The target is a WYL domain-containing protein from Chryseolinea.

Target sequence: MPLPDYDAGVITKQLYDAAQSKRVCSIQLFKETGSRVVHPYGVCRTKQNKIVIVCWQEYGYSAKSTGPGYRNLMLVECSSVKVLPRPFFVRNDFDPADPLYAEWVFHI

Starting nanobody binder, numbered sequentially along the chain: QVQLVESGGGLVQPRGSLRLSCAASGFIDDFYVFSWYRQAPGKEREMVSTIILKSGTTNYSDSVKGRFTISRDNAKNTVYLHMNSLKPEDTAVYYCNAENEDDSPWGQGTQVTVSS

Predicted structure:
Amino acid sequence: MPLPDYDAGVITKQLYDAAQSKRVCSIQLFKETGSRVVHPYGVCRTKQNKIVIVCWQEYGYSAKSTGPGYRNLMLVECSSVKVLPRPFFVRNDFDPADPLYAEWVFHI
Amino acid sequence: QVQLVESGGGLVQPRGSLRLSCAASGFIDDFYVFSWYRQAPGKEREMVSTIILKSGTTNYSDSVKGRFTISRDNAKNTVYLHMNSLKPEDTAVYYCNAENEDDSPWGQGTQVTVSS
């Protein structure tokens, strides 16, 4: 299965490793002026055929100035991931069976 | 340059309570998350609780959920761990940690011993 973008395979691998080890990540999107600090939950193709990073954001950039919560970040917009040494606790309200998620590349 | 100092540890009987403090020497609002960790003899250091300072969102490991509470004092540069219903399994050195994009300082730790 070919990967779609120039850094997408590397970014997906970093997120997979961080999700498996339950490590917090700093994610930078191309058009944003700051990074997002998130708990990586997975990478998924949505029913609208978009590839998203599914994560829980604890801090950082937010276009809508919302508090912490789940995010679907466009993988194609991600310029870098930095895996941080700090662990996170997996939330019990994560629903990987939600119909929004058409096909998982991986999930936690 | 922020220094963290834990205090409040000690010897306590089972089902007892302790309050640990983590005092910061600098401006606490430069950090976005505080965490408590513990390390028992012969075991890996494990995260016990976190608080995201801006939102007040807290989280706990399953082993302490319902017994421990993390909080901050808005008037002081201090984060607390309120420990109730203590068990011998909670015996460990407890460390606090703060984090921002640039820095992740640690305290030196405070010993908690729950008698068996």

All structures and effects on binding here are computed rather than measured, and reflect how a predictive model judges the interface.

## Round 1: T50->V

Q: Does T50->V cost the binder any predicted binding?

A: No, it gains predicted binding and becomes the baseline. Threonine at this CDR2 position has no stable contact with the target, whereas valine rests against target F89. The two are similar in shape, so replacing a hydroxyl with a methyl probably gives the aromatic ring a better nonpolar partner.

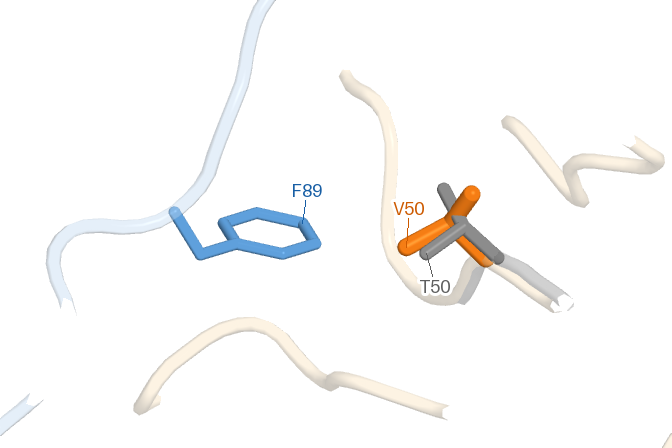
T50->V beside target F89, with the old side chain in gray, the new one in orange and the target in blue. In every panel, a dashed line is a polar contact in that particular model; the discussion ignores those that don't recur across predictions.

## Round 2: T57->S

Q: Is predicted binding impaired by T57->S?

A: No, it is preserved, and the baseline stays as it is. In CDR2, threonine lies against target W56, while serine, one methyl shorter, only grazes it. That contact seems to contribute little.

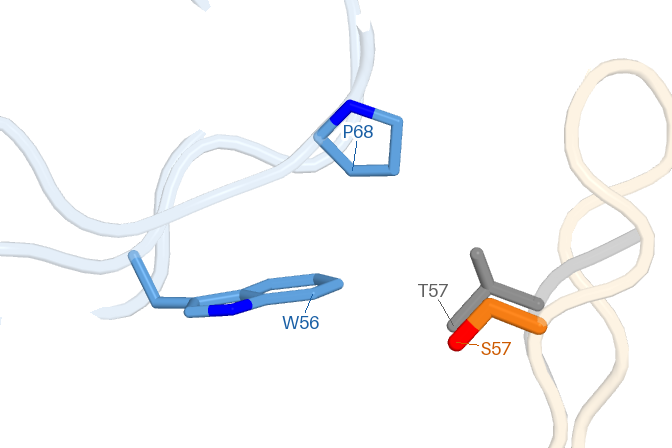
T57->S with target W56 and P68.

## Round 3: I52->Y

Q: If I52->Y were adopted, would it be worth keeping?

A: Not especially; modelled binding barely changes, so isoleucine stays. Both side chains reach from CDR2 to target W56 and E58. Binder M47 picks up target F88 while binder T57 loses target W56, changes that may offset each other.

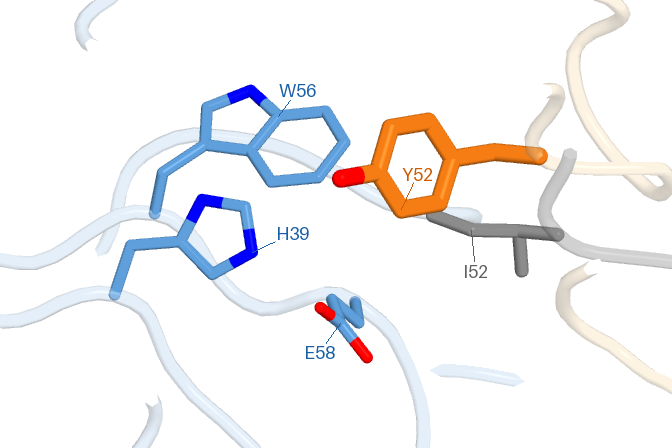
I52->Y with target H39, W56 and E58.

## Round 4: N59->W

Q: Does N59->W cost anything in binding?

A: Yes, much of the predicted binding is lost, and the substitution is dropped. The CDR2 asparagine sits against target F89, but with tryptophan the binder cannot be placed reliably. The double ring may be too large for the space.

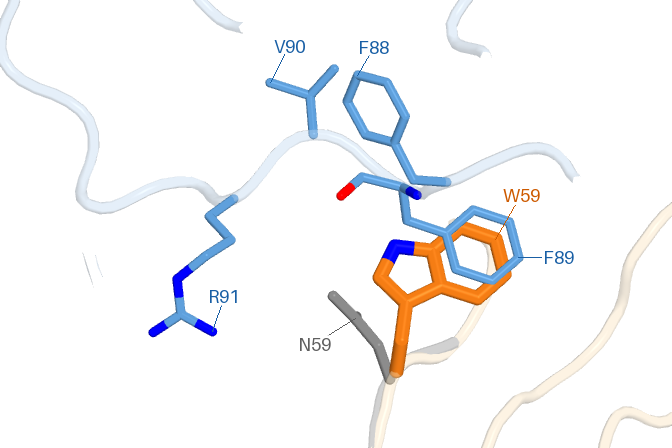
N59->W laid onto the baseline pose, with target F88, F89, V90 and R91.

## Round 5: N59->Y

Q: Is binding impaired by N59->Y?

A: Yes, it is predicted to be badly impaired, so asparagine remains. In place of a defined contact with target F89, the binder's whole position becomes uncertain. Two large aromatics faring alike suggest limited room here.

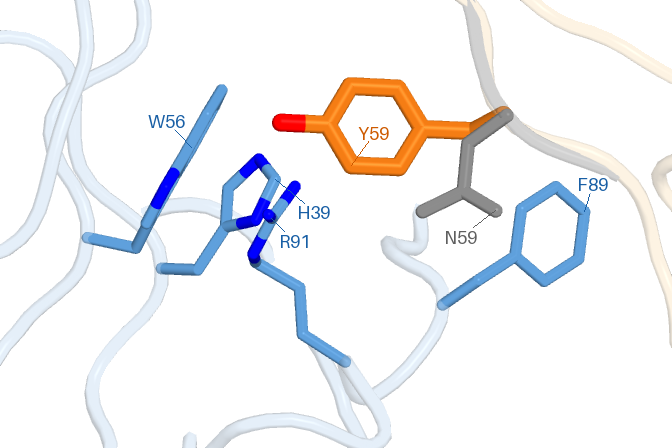
N59->Y overlaid on the baseline pose, with target H39, W56, F89 and R91.

## Round 6: Y32->W

Q: Would Y32->W be worth keeping for binding purposes?

A: Not especially; predicted binding is about the same, and the baseline keeps tyrosine. This CDR1 residue leans on target Y59. Tryptophan does so too and also reaches target V37, but the extra surface brings no evident benefit.

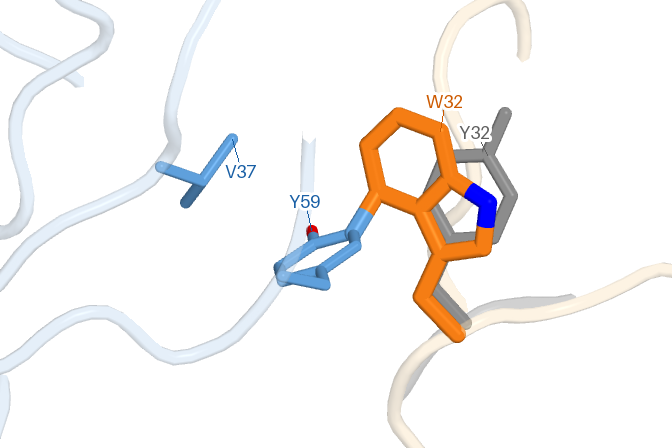
Y32->W with target V37 and Y59.

## Round 7: I52->H

Q: Is there a cost to I52->H?

A: Yes, computed binding falls, and histidine is set aside. Isoleucine touches target W56 and E58, whereas histidine keeps only E58, and binder T57 also comes away from W56. The more polar ring is probably a poorer partner for that tryptophan than either isoleucine or tyrosine.

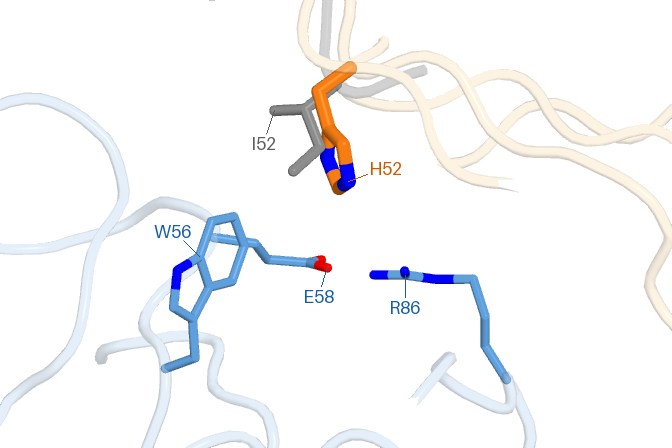
I52->H with target W56, E58 and R86.

## Round 8: S55->D

Q: Is binding impaired by S55->D?

A: No, it is predicted to be preserved, and the baseline is unchanged. Serine and aspartate both meet target P68 from CDR2. Binder I52 gains P68 as well, while binder K54 contacts target G67 and hydrogen-bonds to the backbone of target K64. These added contacts do not translate into a better design.

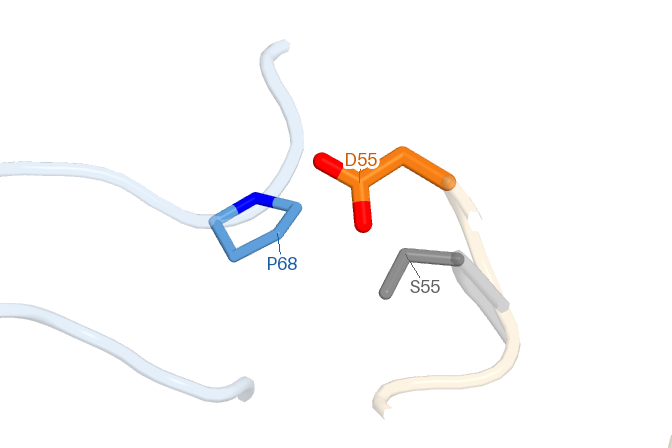
S55->D beside target P68.

## Round 9: F34->M and V50->T

Q: If F34->M and V50->T were adopted together, would they be worth keeping?

A: No, predicted binding declines sharply, and neither is kept. In the baseline, binder V50 touches target F89 and binder F34, in CDR1, has no lasting target contact. The variant has no dependable placement. Undoing the valine from round 1 plausibly hurts, and methionine may alter the support for the loops, but their shares cannot be separated.

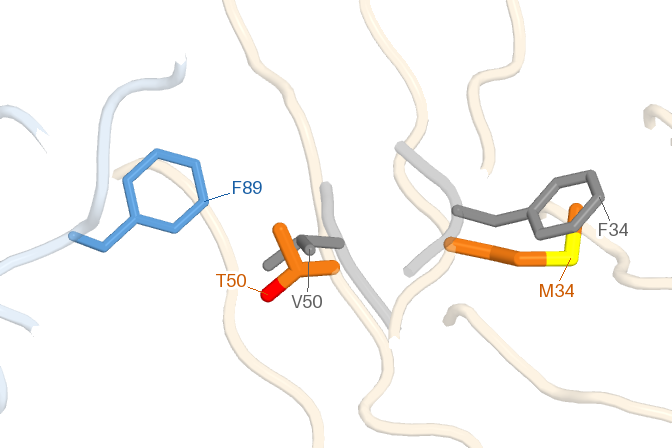
F34->M and V50->T with target F89.

## Round 10: S104->D

Q: Does S104->D cost any binding?

A: No cost; predicted binding holds, though serine stays in the baseline. Neither residue at this CDR3 position makes consistent contact with the target, which probably explains why the added charge matters so little.

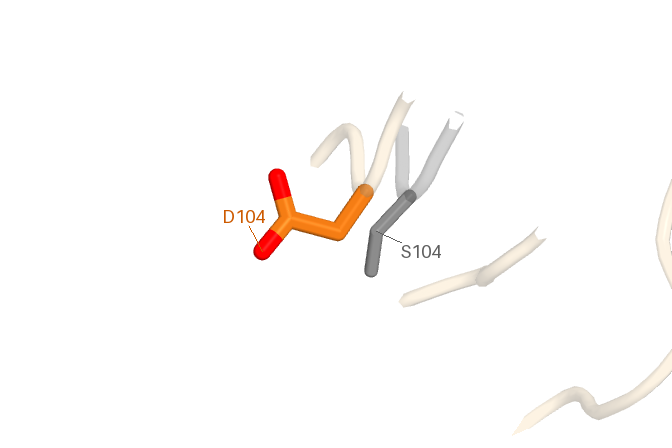
S104->D, with no target residue near enough to draw.

## Round 11: Y32->F and E99->I

Q: Is binding impaired by Y32->F together with E99->I?

A: Yes, modelled binding is severely impaired, and both are discarded. In the baseline, binder Y32 contacts target Y59, and binder E99 in CDR3 forms a salt bridge with target R86. With both replaced, no trustworthy arrangement emerges. Losing the charge pair seems a likelier cause than losing the tyrosine hydroxyl, although neither substitution is tested alone.

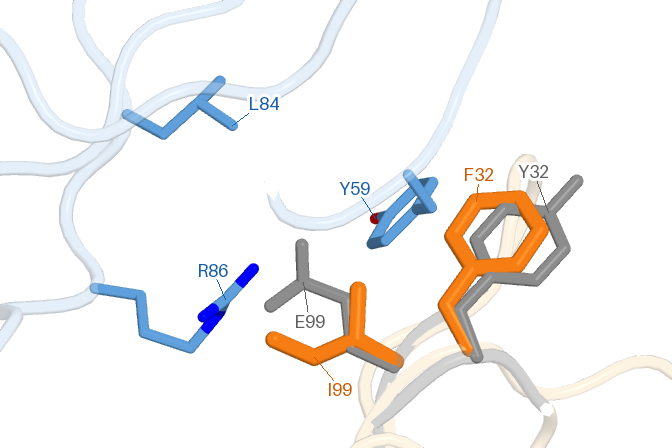
Y32->F and E99->I laid onto the baseline pose, with target Y59, L84 and R86.

## Round 12: N59->L

Q: If N59->L were adopted, would it be worth keeping?

A: Yes, predicted binding improves, and L59 joins V50 in the baseline. Leucine retains asparagine's contact with target F89 and adds target W56. A medium-sized nonpolar side chain appears able to span these two rings where tryptophan and tyrosine are too bulky. Nearby, binder I52 gains target Y59, binder T57 trades target W56 for P68, and binder V50 largely lets go of target F89.

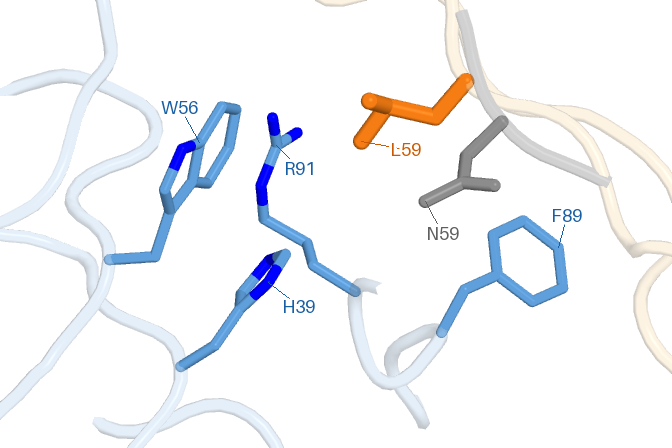
N59->L with target H39, W56, F89 and R91.

## Round 13: I52->L

Q: Does I52->L cost anything in binding?

A: No cost; binding is expected to hold, and the baseline does not change. Isoleucine now contacts target E58 and Y59, whereas leucine meets target W56, E58 and P68. Binder Y37, in the framework, loses target P87, so the exchange may be roughly even.

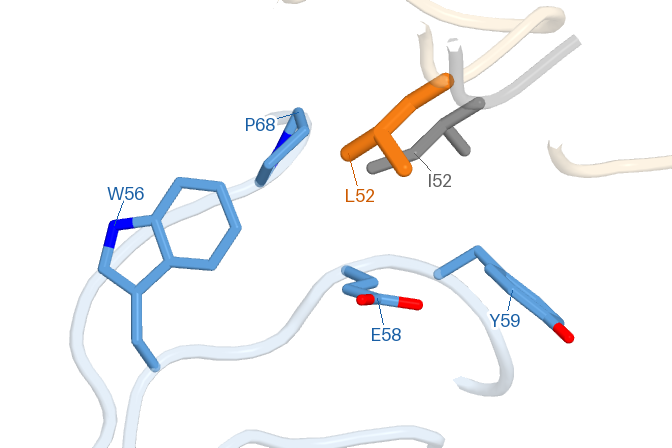
I52->L with target W56, E58, Y59 and P68.

## Round 14: V50->F

Q: Is binding impaired by V50->F?

A: Yes, predicted binding is greatly impaired, so valine stays. Although valine now only brushes target F89, phenylalanine leaves the binder without a credible position on the target. A light contact, it seems, need not mean there is room for a ring.

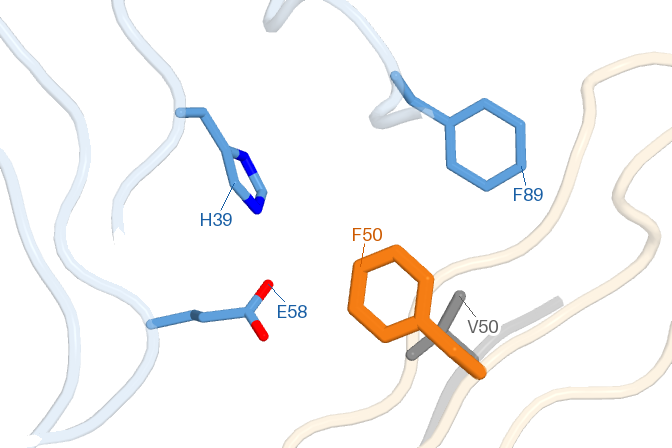
V50->F with target H39, E58 and F89.

## Round 15: I52->Y

Q: Would I52->Y be worth keeping on the present baseline?

A: No, computed binding declines steeply, and it is rejected. Isoleucine lies against target E58 and Y59, but the tyrosine variant cannot be positioned with any certainty. The same substitution is neutral in round 3, and the only sequence difference is N59->L. Leucine at binder position 59 may take up the room near target W56 that tyrosine needs.

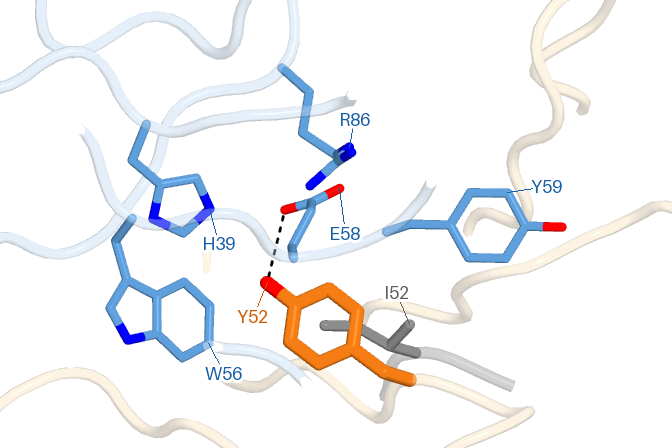
I52->Y with target H39, W56, E58, Y59 and R86.

## Round 16: E99->Y

Q: Does E99->Y carry a cost?

A: Yes, a large loss in predicted binding, so glutamate is retained. Tyrosine still rests on target R86 but cannot form the salt bridge. The binder shifts, and its V33 loses target Y59. Taken with round 11, this suggests that the arginine needs an opposite charge, and that touching it is not enough.

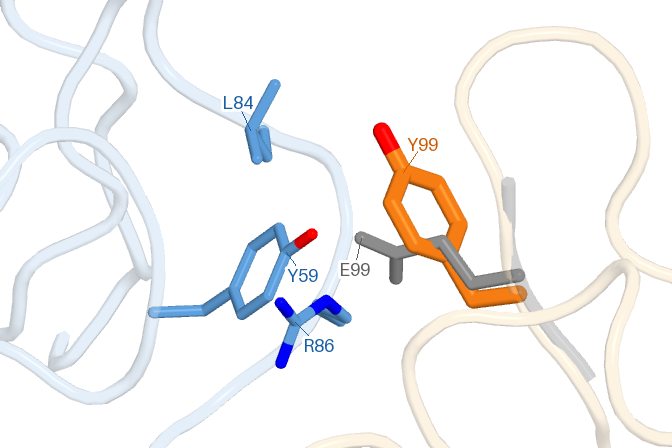
E99->Y with target Y59, L84 and R86.

## Round 17: Y32->K

Q: Is binding impaired by Y32->K?

A: Not at all; it is predicted to be enhanced, and K32 enters the baseline. Lysine contacts target Y59 just as tyrosine does, so the contacts alone do not explain the gain. Its positive charge might interact favorably with the aromatic ring, something neither tyrosine nor tryptophan offers.

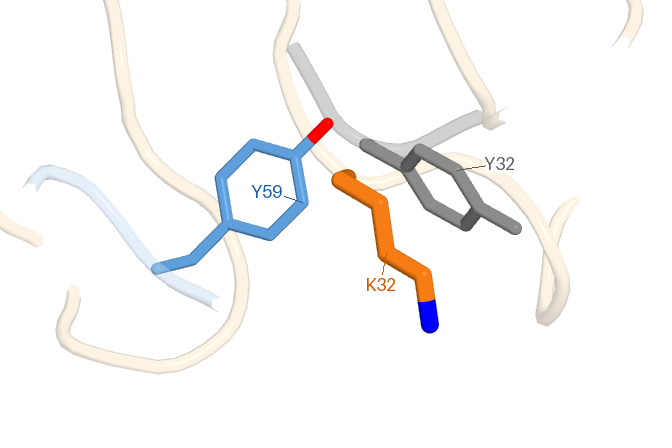
Y32->K beside target Y59.

## Round 18: F34->V and I52->L

Q: If F34->V and I52->L were adopted together, would they be worth keeping?

A: Yes, modelled binding improves, and both are carried forward. At binder position 52, leucine keeps target W56 and E58, which isoleucine touches in this baseline, and exchanges target Y59 for P68. Binder position 34 has no stable target contact before or after, so any effect there is probably indirect. I52->L alone is neutral in round 13, but on a different baseline, so neither substitution can claim the credit.

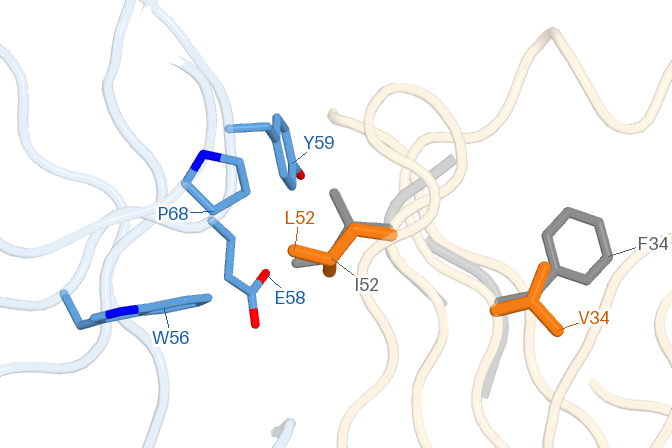
F34->V and I52->L with target W56, E58, Y59 and P68.

## The final design

The best design is the one from round 18, carrying Y32->K, F34->V, T50->V, I52->L and N59->L. It is predicted to bind far better than the starting nanobody, and its interface is modelled with confidence.

Final sequence: QVQLVESGGGLVQPRGSLRLSCAASGFIDDFKVVSWYRQAPGKEREMVSVILLKSGTTLYSDSVKGRFTISRDNAKNTVYLHMNSLKPEDTAVYYCNAENEDDSPWGQGTQVTVSS

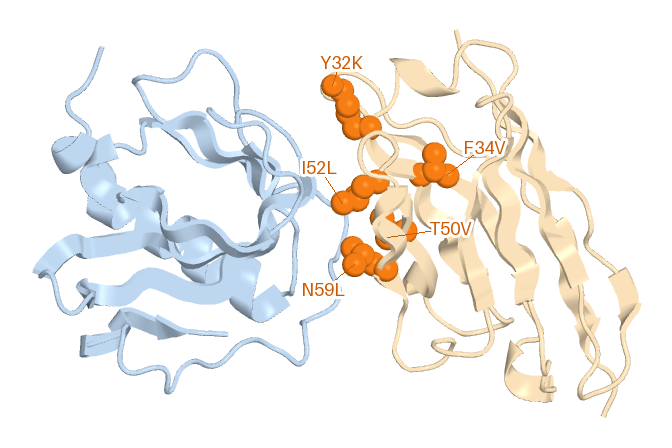
The whole final complex, with the target in pale blue, the binder in pale orange and the side chains that differ from the start as orange spheres.

## What this target wants from a binder

The predictions favor modestly sized nonpolar side chains in CDR2, facing the target's rings. Binder L59 spans target W56 and F89, and binder L52 covers target W56, E58 and P68. Valine is preferred to threonine or phenylalanine at binder position 50, even though its direct contact with target F89 fades. The framework completes this surface, with binder Y37 on target P87, M47 on target P87 and F89, and S61 on target F89.

They also favor two charged residues on the binder: glutamate at 99, paired with target R86, and lysine at 32, against target Y59. Binder V33 touches both of those target residues. The small changes tried at binder positions 55, 57 and 104 make little difference.

The predictions argue against aromatics at binder positions 50 and 59, histidine at 52, tyrosine at 52 once L59 is present, and removing the charge at 99. Extra contacts alone do not ensure better predicted binding, and a substitution tolerated on one baseline needs checking again when its neighbors change.